Target, a phospholipase from Brevundimonas: MAKTIRIAAFGAAMLLAAPAFAQDGATADLVRCRATADDAARLACYDAAVTAFETARAQGEVVVLSRSEVAETQRRSFGFDLNVLNPFNGDDRPVELESLDGTLARARQAGGKWTVVLQDGSTWKQLDNATPYFRTAAGTPVHIRRATLGSYLMTIGGAAPLRVRRENP

Starting antibody Fv (heavy chain HC and light chain LC, each numbered sequentially; residues without a chain label are the target's): VH: EVQLLESGGGLVQPGGSLRLSCAASGFTFSDYTMAWVRQAPGKGLEWVSLLRKYGGKTYYADSVKGRFTISRDNSKNTLFLQMNRLRVEDTAVYFCVRELADGIFTFDLWGRGTLVTVSS VL: DIQMTQSPSTLSASVGDRVTMTCRASQTISIYLAWYQQKPGKAPKLLIYQASNLHSGIPSRFSGSGSGTEFTLTISSLQPDDVATYYCQQNYDSATFGLGTKVEIK

A model of the two together, with the target as the first chain:
Amino acid sequence: MAKTIRIAAFGAAMLLAAPAFAQDGATADLVRCRATADDAARLACYDAAVTAFETARAQGEVVVLSRSEVAETQRRSFGFDLNVLNPFNGDDRPVELESLDGTLARARQAGGKWTVVLQDGSTWKQLDNATPYFRTAAGTPVHIRRATLGSYLMTIGGAAPLRVRRENP
Amino acid sequence: EVQLLESGGGLVQPGGSLRLSCAASGFTFSDYTMAWVRQAPGKGLEWVSLLRKYGGKTYYADSVKGRFTISRDNSKNTLFLQMNRLRVEDTAVYFCVRELADGIFTFDLWGRGTLVTVSS
Amino acid sequence: DIQMTQSPSTLSASVGDRVTMTCRASQTISIYLAWYQQKPGKAPKLLIYQASNLHSGIPSRFSGSGSGTEFTLTISSLQPDDVATYYCQQNYDSATFGLGTKVEIK
């Protein structure tokens, strides 16, 4: 298969077709196209750069996220054992939320164990034998924090904590 | 019939390495979180490392982080502790332990222990 | 870090006596405390989990109580088989053991 990309150097065109893609590399080509004085050459430069970017994204070599999308992903992944990289920190280790605040949608008890659904739709199941007393009314404040050994502690309405695990959506 | 049996302890010089094994029998090994707890001679108990069930995430006490590696082979019902860059302070009996139930972090099954002595 | 303080460090009593020992946490640990029994040369054995739940197969003379920062293990009528060191363990945040209470027969 033609894995090797030939880099052709032409006079006015600085378009680089490379086998390796990085997010900065793909967007750098678009920025470079702005420096092309000729309108037709600039259009051709943009067209090639956009094609390369779309190809890299389709192949999974580039992921584009806004800061708000990263924050939402961290919130949605809270309670699951997932690694979420934060490209805005310059560190390839995941940045994980320490805690999350929410509000109760409903809670039910079966077999002495609570199942708690928050207004955001997340479902949490009690793992321990704690017997907190709390109001089951919708809107009751709920706080969840990371705790020992990859576990989570939930407090509902300031009651004693429950050790919980997030259920799949 | 339900038991844990450690092996691989011994005498080692500071900076050396040992690999501990723990053979499990009489229960469905992969369904359980497993851990290592150690006890220095004449001292109390110290949690060392934990491996969540199904080969999940690993956790380490600060005193061993970066030097010890916990792992499991569910097909062989075996838990491991790789101990590198051993120090005199690592001298202890090492117990293989099973968590009572998911997320409780209380240990209901203990092996007999294996002695690790780190001495020059 | 949560520190666990057990008292007394050594306890002597006669067969048949009610024996009480305590475990104190440096901060609240709710109910997340376990008690273990260890005899010389043997592995620890779980007695009580989540402060007051008796583990399967443990004699009913053992009981645990407490929440927050102060916890008690009680042996209602001491037997010769109960000569051991007793450890508490918090599992609210990390896993920290106390230094133990050694129980002896007079």
């Amino acid at each position: 298969m033609a894995k090797t990309i030939r880099i052709a150097a032409f006079g006015a065109a600085m378009l680089l077709a490379a086998p390796a893609f990085a997010q900065d590399g793909a967007t750098a080509d678009l920025v470079r196209c702005r420096a092309t004085a000729d309108d037709a050459a600039r259009l051709a430069c943009y067209d090639a750069a956009v094609t390369a970017f779309e190809t890299a994204r389709a192949q999974g070599e580039v992921v584009v996220l806004s800061r708000s999308e990263v924050a939402e992903t961290q919130r949605r992944s809270f309670g699951f054992d997932l690694n979420v990289l934060n490209p805005f920190n310059g560190d390839d280790r995941p940045v994980e939320l320490e805690s999350l605040d929410g509000t109760l949608a409903r809670a039910r008890q079966a077999g002495g164990k609570w199942t708690v659904v928050l207004q955001d739709g997340s479902t949490w199941k009690q793992l321990d034998n704690a017997t907190p007393y709390f109001r089951t009314a919708a809107g009751t404040p709920v706080h969840i924090r990371r705790a020992t050994l990859g576990s989570y502690l939930m407090t509902i309405g300031g009651a004693a904590p429950l050790r919980v695990r997030r259920e799949n959506p | 019939e339900v038991q844990l049996l450690e092996s691989g302890g011994g005498l080692v010089q500071p900076g050396g390495s040992l690999r501990l094994s723990c053979a499990a029998s009489g229960f469905t090994f992969s369904d359980y979180t497993m851990a290592w707890v150690r006890q220095a001679p004449g001292k109390g108990l110290e949690w060392v490392s934990l491996l969540r069930k199904y080969g999940g995430k690993t956790y380490y006490a600060d005193s061993v982080k970066g030097r010890f590696t916990i792992s499991r082979d569910n097909s062989k019902n075996t838990l491991f502790l790789q101990m590198n860059r051993l120090r005199v302070e690592d001298t202890a009996v090492y117990f293989c332990v099973r968590e009572l139930a998911d997320g409780i972090f209380t240990f209901d099954l203990w092996g007999r222990g294996t002695l690790v002595t780190v001495s020059s | 870090d949560i520190q666990m303080t057990q008292s007394p460090s050594t306890l002597s009593a006669s067969v048949g006596d009610r024996v009480t020992m305590t475990c104190r946490a440096s901060q609240t640990i709710s109910i997340y405390l376990a008690w273990y029994q260890q005899k010389p040369g043997k592995a620890p054995k779980l007695l009580i989990y989540q402060a007051s739940n008796l583990h399967s197969g443990i004699p009913s003379r053992f009981s645990g109580s407490g929440s927050g920062t102060e916890f008690t293990l009680t042996i209602s009528s001491l037997q010769p088989d109960d000569v051991a060191t007793y450890y508490c363990q918090q599992n609210y945040d990390s896993a920290t053991f106390g230094l133990g209470t050694k129980v002896e027969i007079k």

All structures and outcomes here are computed predictions, with no affinity measurements behind them.

The first mutant, HC Gly103 to Asn, ranked far lower than the starting design, which remained the template (the best design so far). The glycine's backbone, in CDR-H3, had hydrogen-bonded to the target's Arg163. The mutant could not be placed reliably, so its contacts offered no explanation.

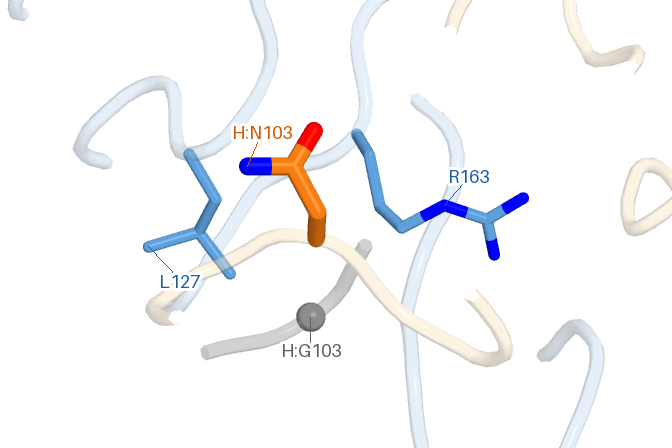
HC Gly103 to Asn, overlaid on the template's pose near Leu127 and Arg163, with the old residue gray, the new one orange and the target blue. Here and below, any dashes link polar atoms that lie close in one sampled model; a bond that most other predictions lack is treated as absent in the text.

LC Tyr32 to Asn was a far poorer predicted binder. This CDR-L1 tyrosine had rested against Asp128 and Leu153 and hydrogen-bonded to Asp128 and the backbones of Pro161 and Arg163. No dependable pose emerged with asparagine, which was probably too short to span those partners.

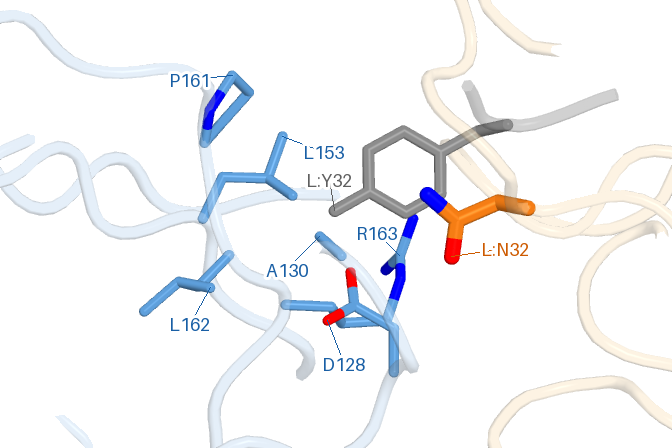
LC Tyr32 to Asn, with Asp128, Leu153, Pro161 and Arg163.

LC Tyr92 to Leu ranked higher and became the template. In CDR-L3, leucine gave up the tyrosine's hydrogen bond to Arg145 but kept its contact with Leu153. Elsewhere, LC Asp93 settled against Ala147, and HC Arg52 gained a salt bridge to Asp81. A smaller hydrophobic side chain may have let the neighboring residues fit better.

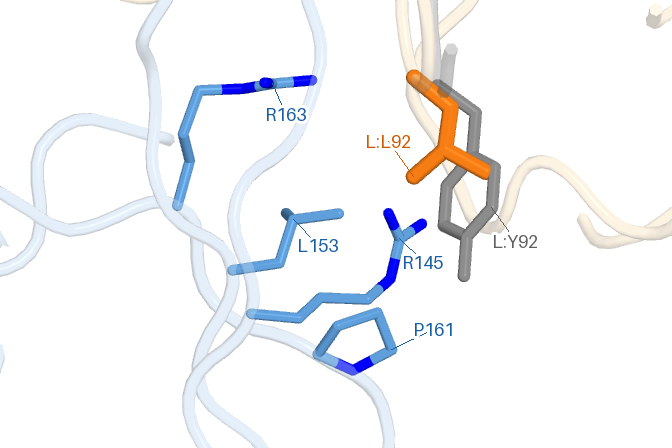
LC Tyr92 to Leu, beside Arg145 and Leu153.

With LC Ser94 to Gly, the design ranked lower, and the edit was dropped. Both residues made the same backbone hydrogen bond from CDR-L3 to Thr148, so the contacts did not account for the decline.

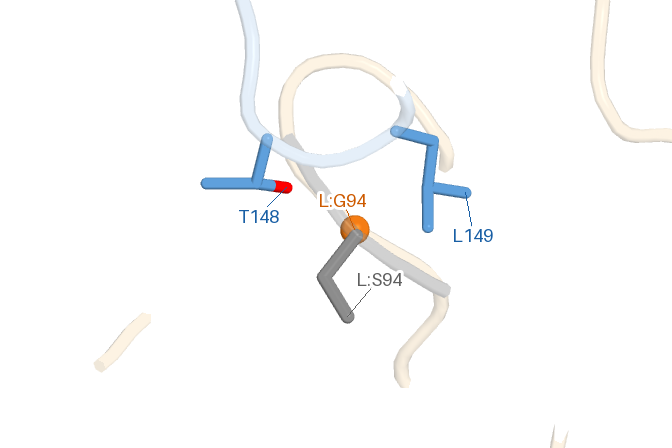
LC Ser94 to Gly, near Thr148 and Leu149.

Combining LC Gln50 to Tyr with LC Asp93 to Gln gave a far poorer predicted binder. In CDR-L2, LC Gln50 had touched Asp128 and hydrogen-bonded to Asn129. LC Asp93 had formed a salt bridge with Arg145, touched Ala147 and bonded to the backbone of Thr148. The mutant's placement was uncertain, and disrupting either polar network could have been responsible.

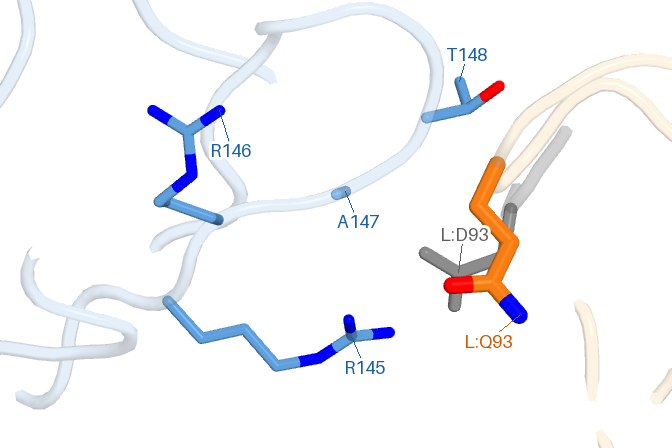
LC Asp93 to Gln, overlaid on the template's pose near Arg145, Ala147 and Thr148.

HC Tyr54 to Asp together with LC Ala95 to Ile made a better predicted binder, and both edits entered the template. In CDR-H2, the aspartate exchanged the tyrosine's contact with Leu82 for a salt bridge to Arg165, plausibly offsetting the nearby positive charge of HC Lys53. The isoleucine reached Leu149, whereas alanine had made no lasting contact. LC Asp93 also gained a hydrogen bond to Thr148, and HC Lys57 no longer sat near the like-charged Arg146. Both edits suited their surroundings, but neither was tried alone.

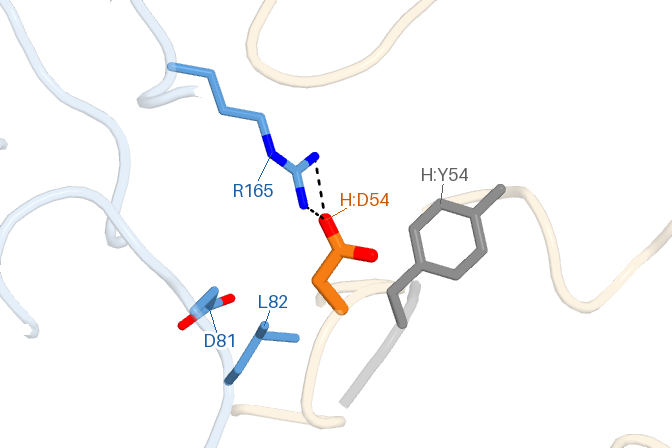
HC Tyr54 to Asp, with Asp81, Leu82 and Arg165.

HC Asp54 to Glu ranked about level with this template and was not adopted. Glutamate kept the salt bridge to Arg165, but its longer side chain pressed against the negatively charged Asp81, and HC Ile104 lost contact with Asp128. The extra reach brought no apparent benefit.

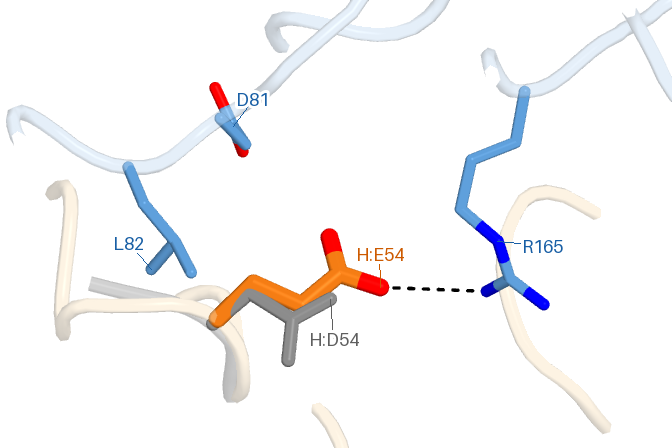
HC Asp54 to Glu, near Asp81, Leu82 and Arg165.

Pairing HC Gly103 to Asn with LC Asn53 to Tyr left the ranking essentially unchanged, and the template stood. HC Asn103 kept the backbone bond to Arg163 and added packing against Leu127, Ser151 and Arg163. LC Tyr53 leaned on Asn129 in place of a hydrogen bond, and HC Arg52 lost its bond to the Gly150 backbone. The contacts did not reveal why HC Asn103 was tolerated here but not in the starting design.

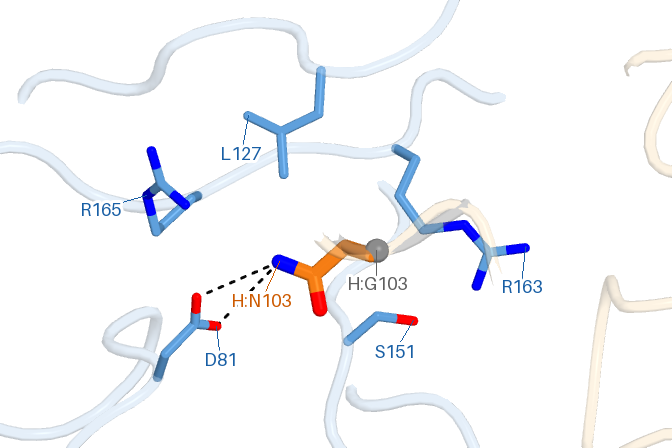
HC Gly103 to Asn, among Leu127, Ser151 and Arg163.

The mutant carrying HC Asp54 to Ala and HC Phe105 to Met ranked lower. Alanine touched Asp81 but could not form the salt bridge to Arg165. In CDR-H3, the phenylalanine ring had covered Leu149, Ser151 and Arg163, while methionine reached only Leu149. Either loss could have mattered, and neither edit was kept.

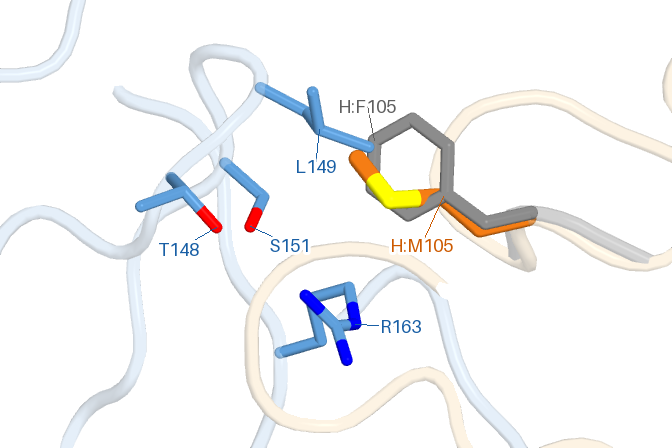
HC Phe105 to Met, with Leu149, Ser151 and Arg163.

HC Gly103 to Asn plus HC Ile104 to Gln produced a comparable predicted binder, leaving the template as it was. The asparagine retained the backbone bond to Arg163 and lay against Leu127 and Ser151. Glutamine traded the isoleucine's packing on Asp128 for a hydrogen bond to the Leu127 backbone, while HC Arg52 again lost its bond to Gly150. Gains and losses may have balanced.

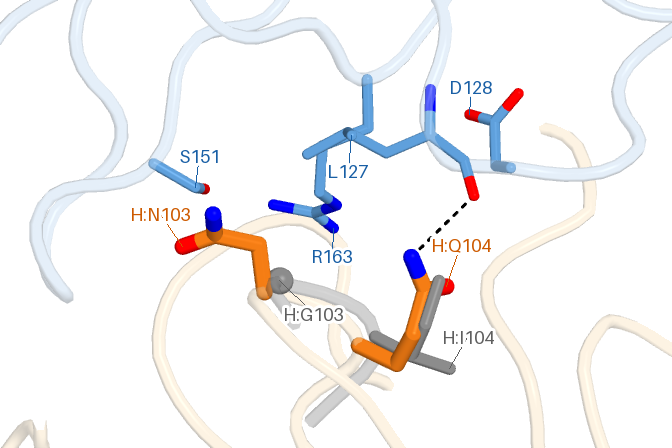
HC Gly103 to Asn and HC Ile104 to Gln, beside Leu127, Asp128, Ser151 and Arg163.

After HC Gly55 to Asn and LC Ser94 to Gly, the ranking held about steady, and neither edit was carried forward. HC Gly55 had only grazed Asp81 and Asn83, whereas asparagine packed against Asp81 and bonded to its backbone. LC Gly94 made a backbone hydrogen bond to Thr148, which the serine merely brushed in this template. The added contacts did not improve predicted binding.

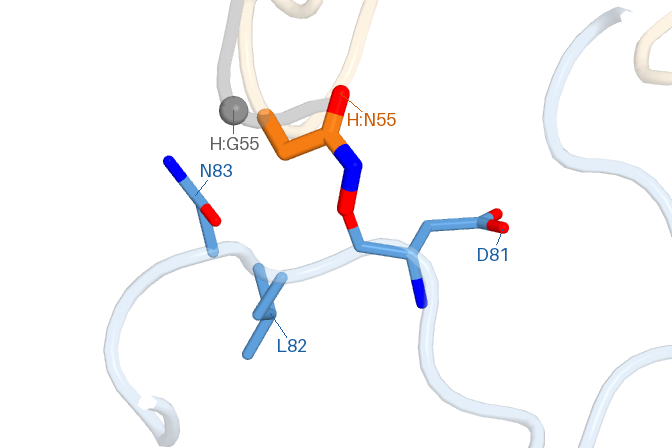
HC Gly55 to Asn, near Asp81, Leu82 and Asn83.

HC Tyr59 to Ile with LC Tyr32 to Phe was a poorer predicted binder and was set aside. The isoleucine kept contact with Leu149 but lost Thr148. Phenylalanine still lay against Asp128 and Arg163, but it lost Leu153 and, lacking a hydroxyl, the hydrogen bonds to Asp128, Pro161 and Arg163. This suggested a role for the hydroxyl, although the HC edit could also have contributed.

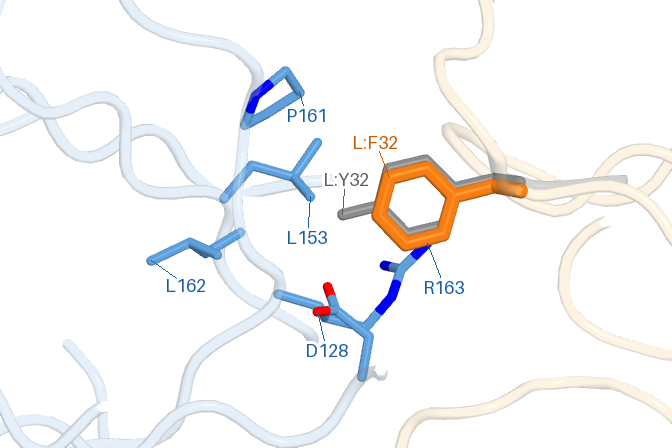
LC Tyr32 to Phe, with Asp128, Leu153, Pro161 and Arg163.

LC Ser94 to Gly, tried alone on the current template, ranked about the same and was not retained. A backbone hydrogen bond to Thr148 replaced the serine's glancing contacts. HC Tyr59 gained contact with Gly150, while LC Tyr32 stopped packing against Arg163. The earlier penalty for this edit apparently depended on the surrounding sequence.

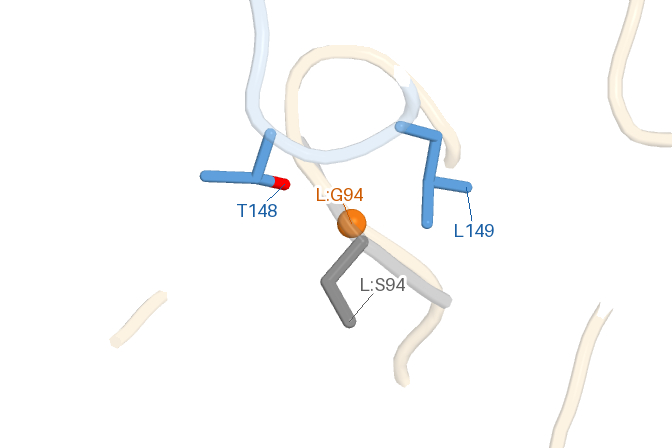
LC Ser94 to Gly, beside Thr148 and Leu149.

LC Tyr32 to Leu ranked lower than the template. Leucine preserved only the packing against Asp128, losing the hydrogen bonds and the contacts with Leu153 and Arg163. Hydrophobic bulk alone seemed insufficient here, and the tyrosine stayed.

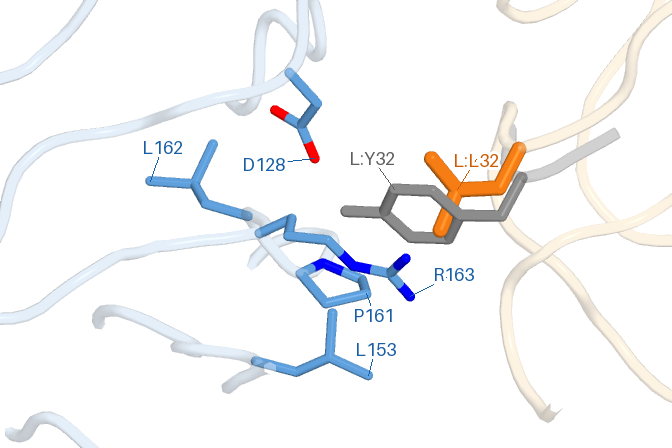
LC Tyr32 to Leu, among Asp128, Leu153, Pro161 and Arg163.

Together, HC Phe105 to Met and LC Leu92 to Lys yielded a far poorer predicted binder. Methionine again kept Leu149 but lost Ser151 and Arg163. Lysine still touched Leu153, but it lost the leucine's backbone bond to Arg163 and brought a positive charge close to Arg145. Next door, LC Asp93 lost its hold on Ala147 and Thr148. Repulsion may have unsettled CDR-L3, though the lysine's effect was not isolated.

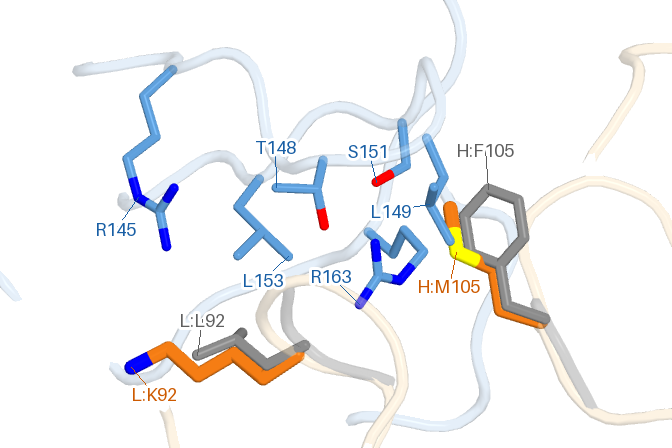
LC Leu92 to Lys and HC Phe105 to Met, with Arg145, Leu149, Ser151, Leu153 and Arg163.

The best design overall carried LC Tyr92 to Leu, HC Tyr54 to Asp and LC Ala95 to Ile. It ranked far higher than the start, and its interface was predicted with moderate confidence.

Final sequence: VH: EVQLLESGGGLVQPGGSLRLSCAASGFTFSDYTMAWVRQAPGKGLEWVSLLRKDGGKTYYADSVKGRFTISRDNSKNTLFLQMNRLRVEDTAVYFCVRELADGIFTFDLWGRGTLVTVSS VL: DIQMTQSPSTLSASVGDRVTMTCRASQTISIYLAWYQQKPGKAPKLLIYQASNLHSGIPSRFSGSGSGTEFTLTISSLQPDDVATYYCQQNLDSITFGLGTKVEIK

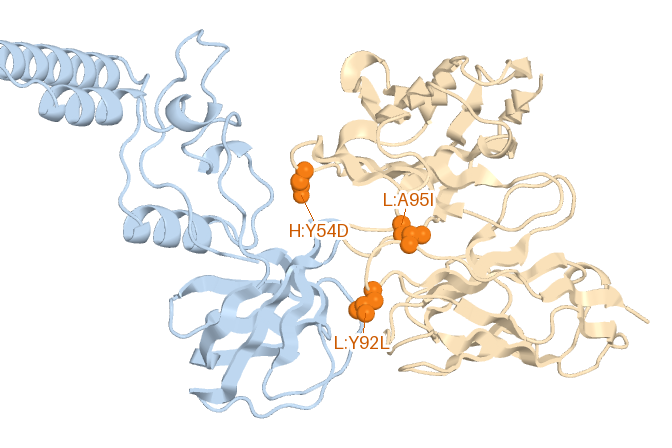
The final complex, with the target pale blue, the binder pale orange and the side chains that differ from the start as orange spheres.

Against this target, the predictions favored acidic side chains facing the arginines: Asp or Glu at HC 54, alongside HC Asp102, for Arg165, and LC Asp93 for Arg145. They also favored hydrophobic cover for the target's leucines, with LC Leu92 on Leu153 and with HC Phe105, HC Tyr59 and LC Ile95 around Leu149. Much of the support for these choices, and for LC Gln50 at Asn129, came from paired edits or contacts alone. The clearest preference was for tyrosine at LC 32, where ring and hydroxyl together engaged Asp128, Leu153, Pro161 and Arg163.

The predictions argued against replacing that tyrosine and, less directly, against a positive charge at LC 92 or the loss of the HC Phe105 ring or the acids at HC 54 and LC 93. HC Gly103 and LC Ser94 were safest left alone, since their replacements were at best neutral, even when they added contacts.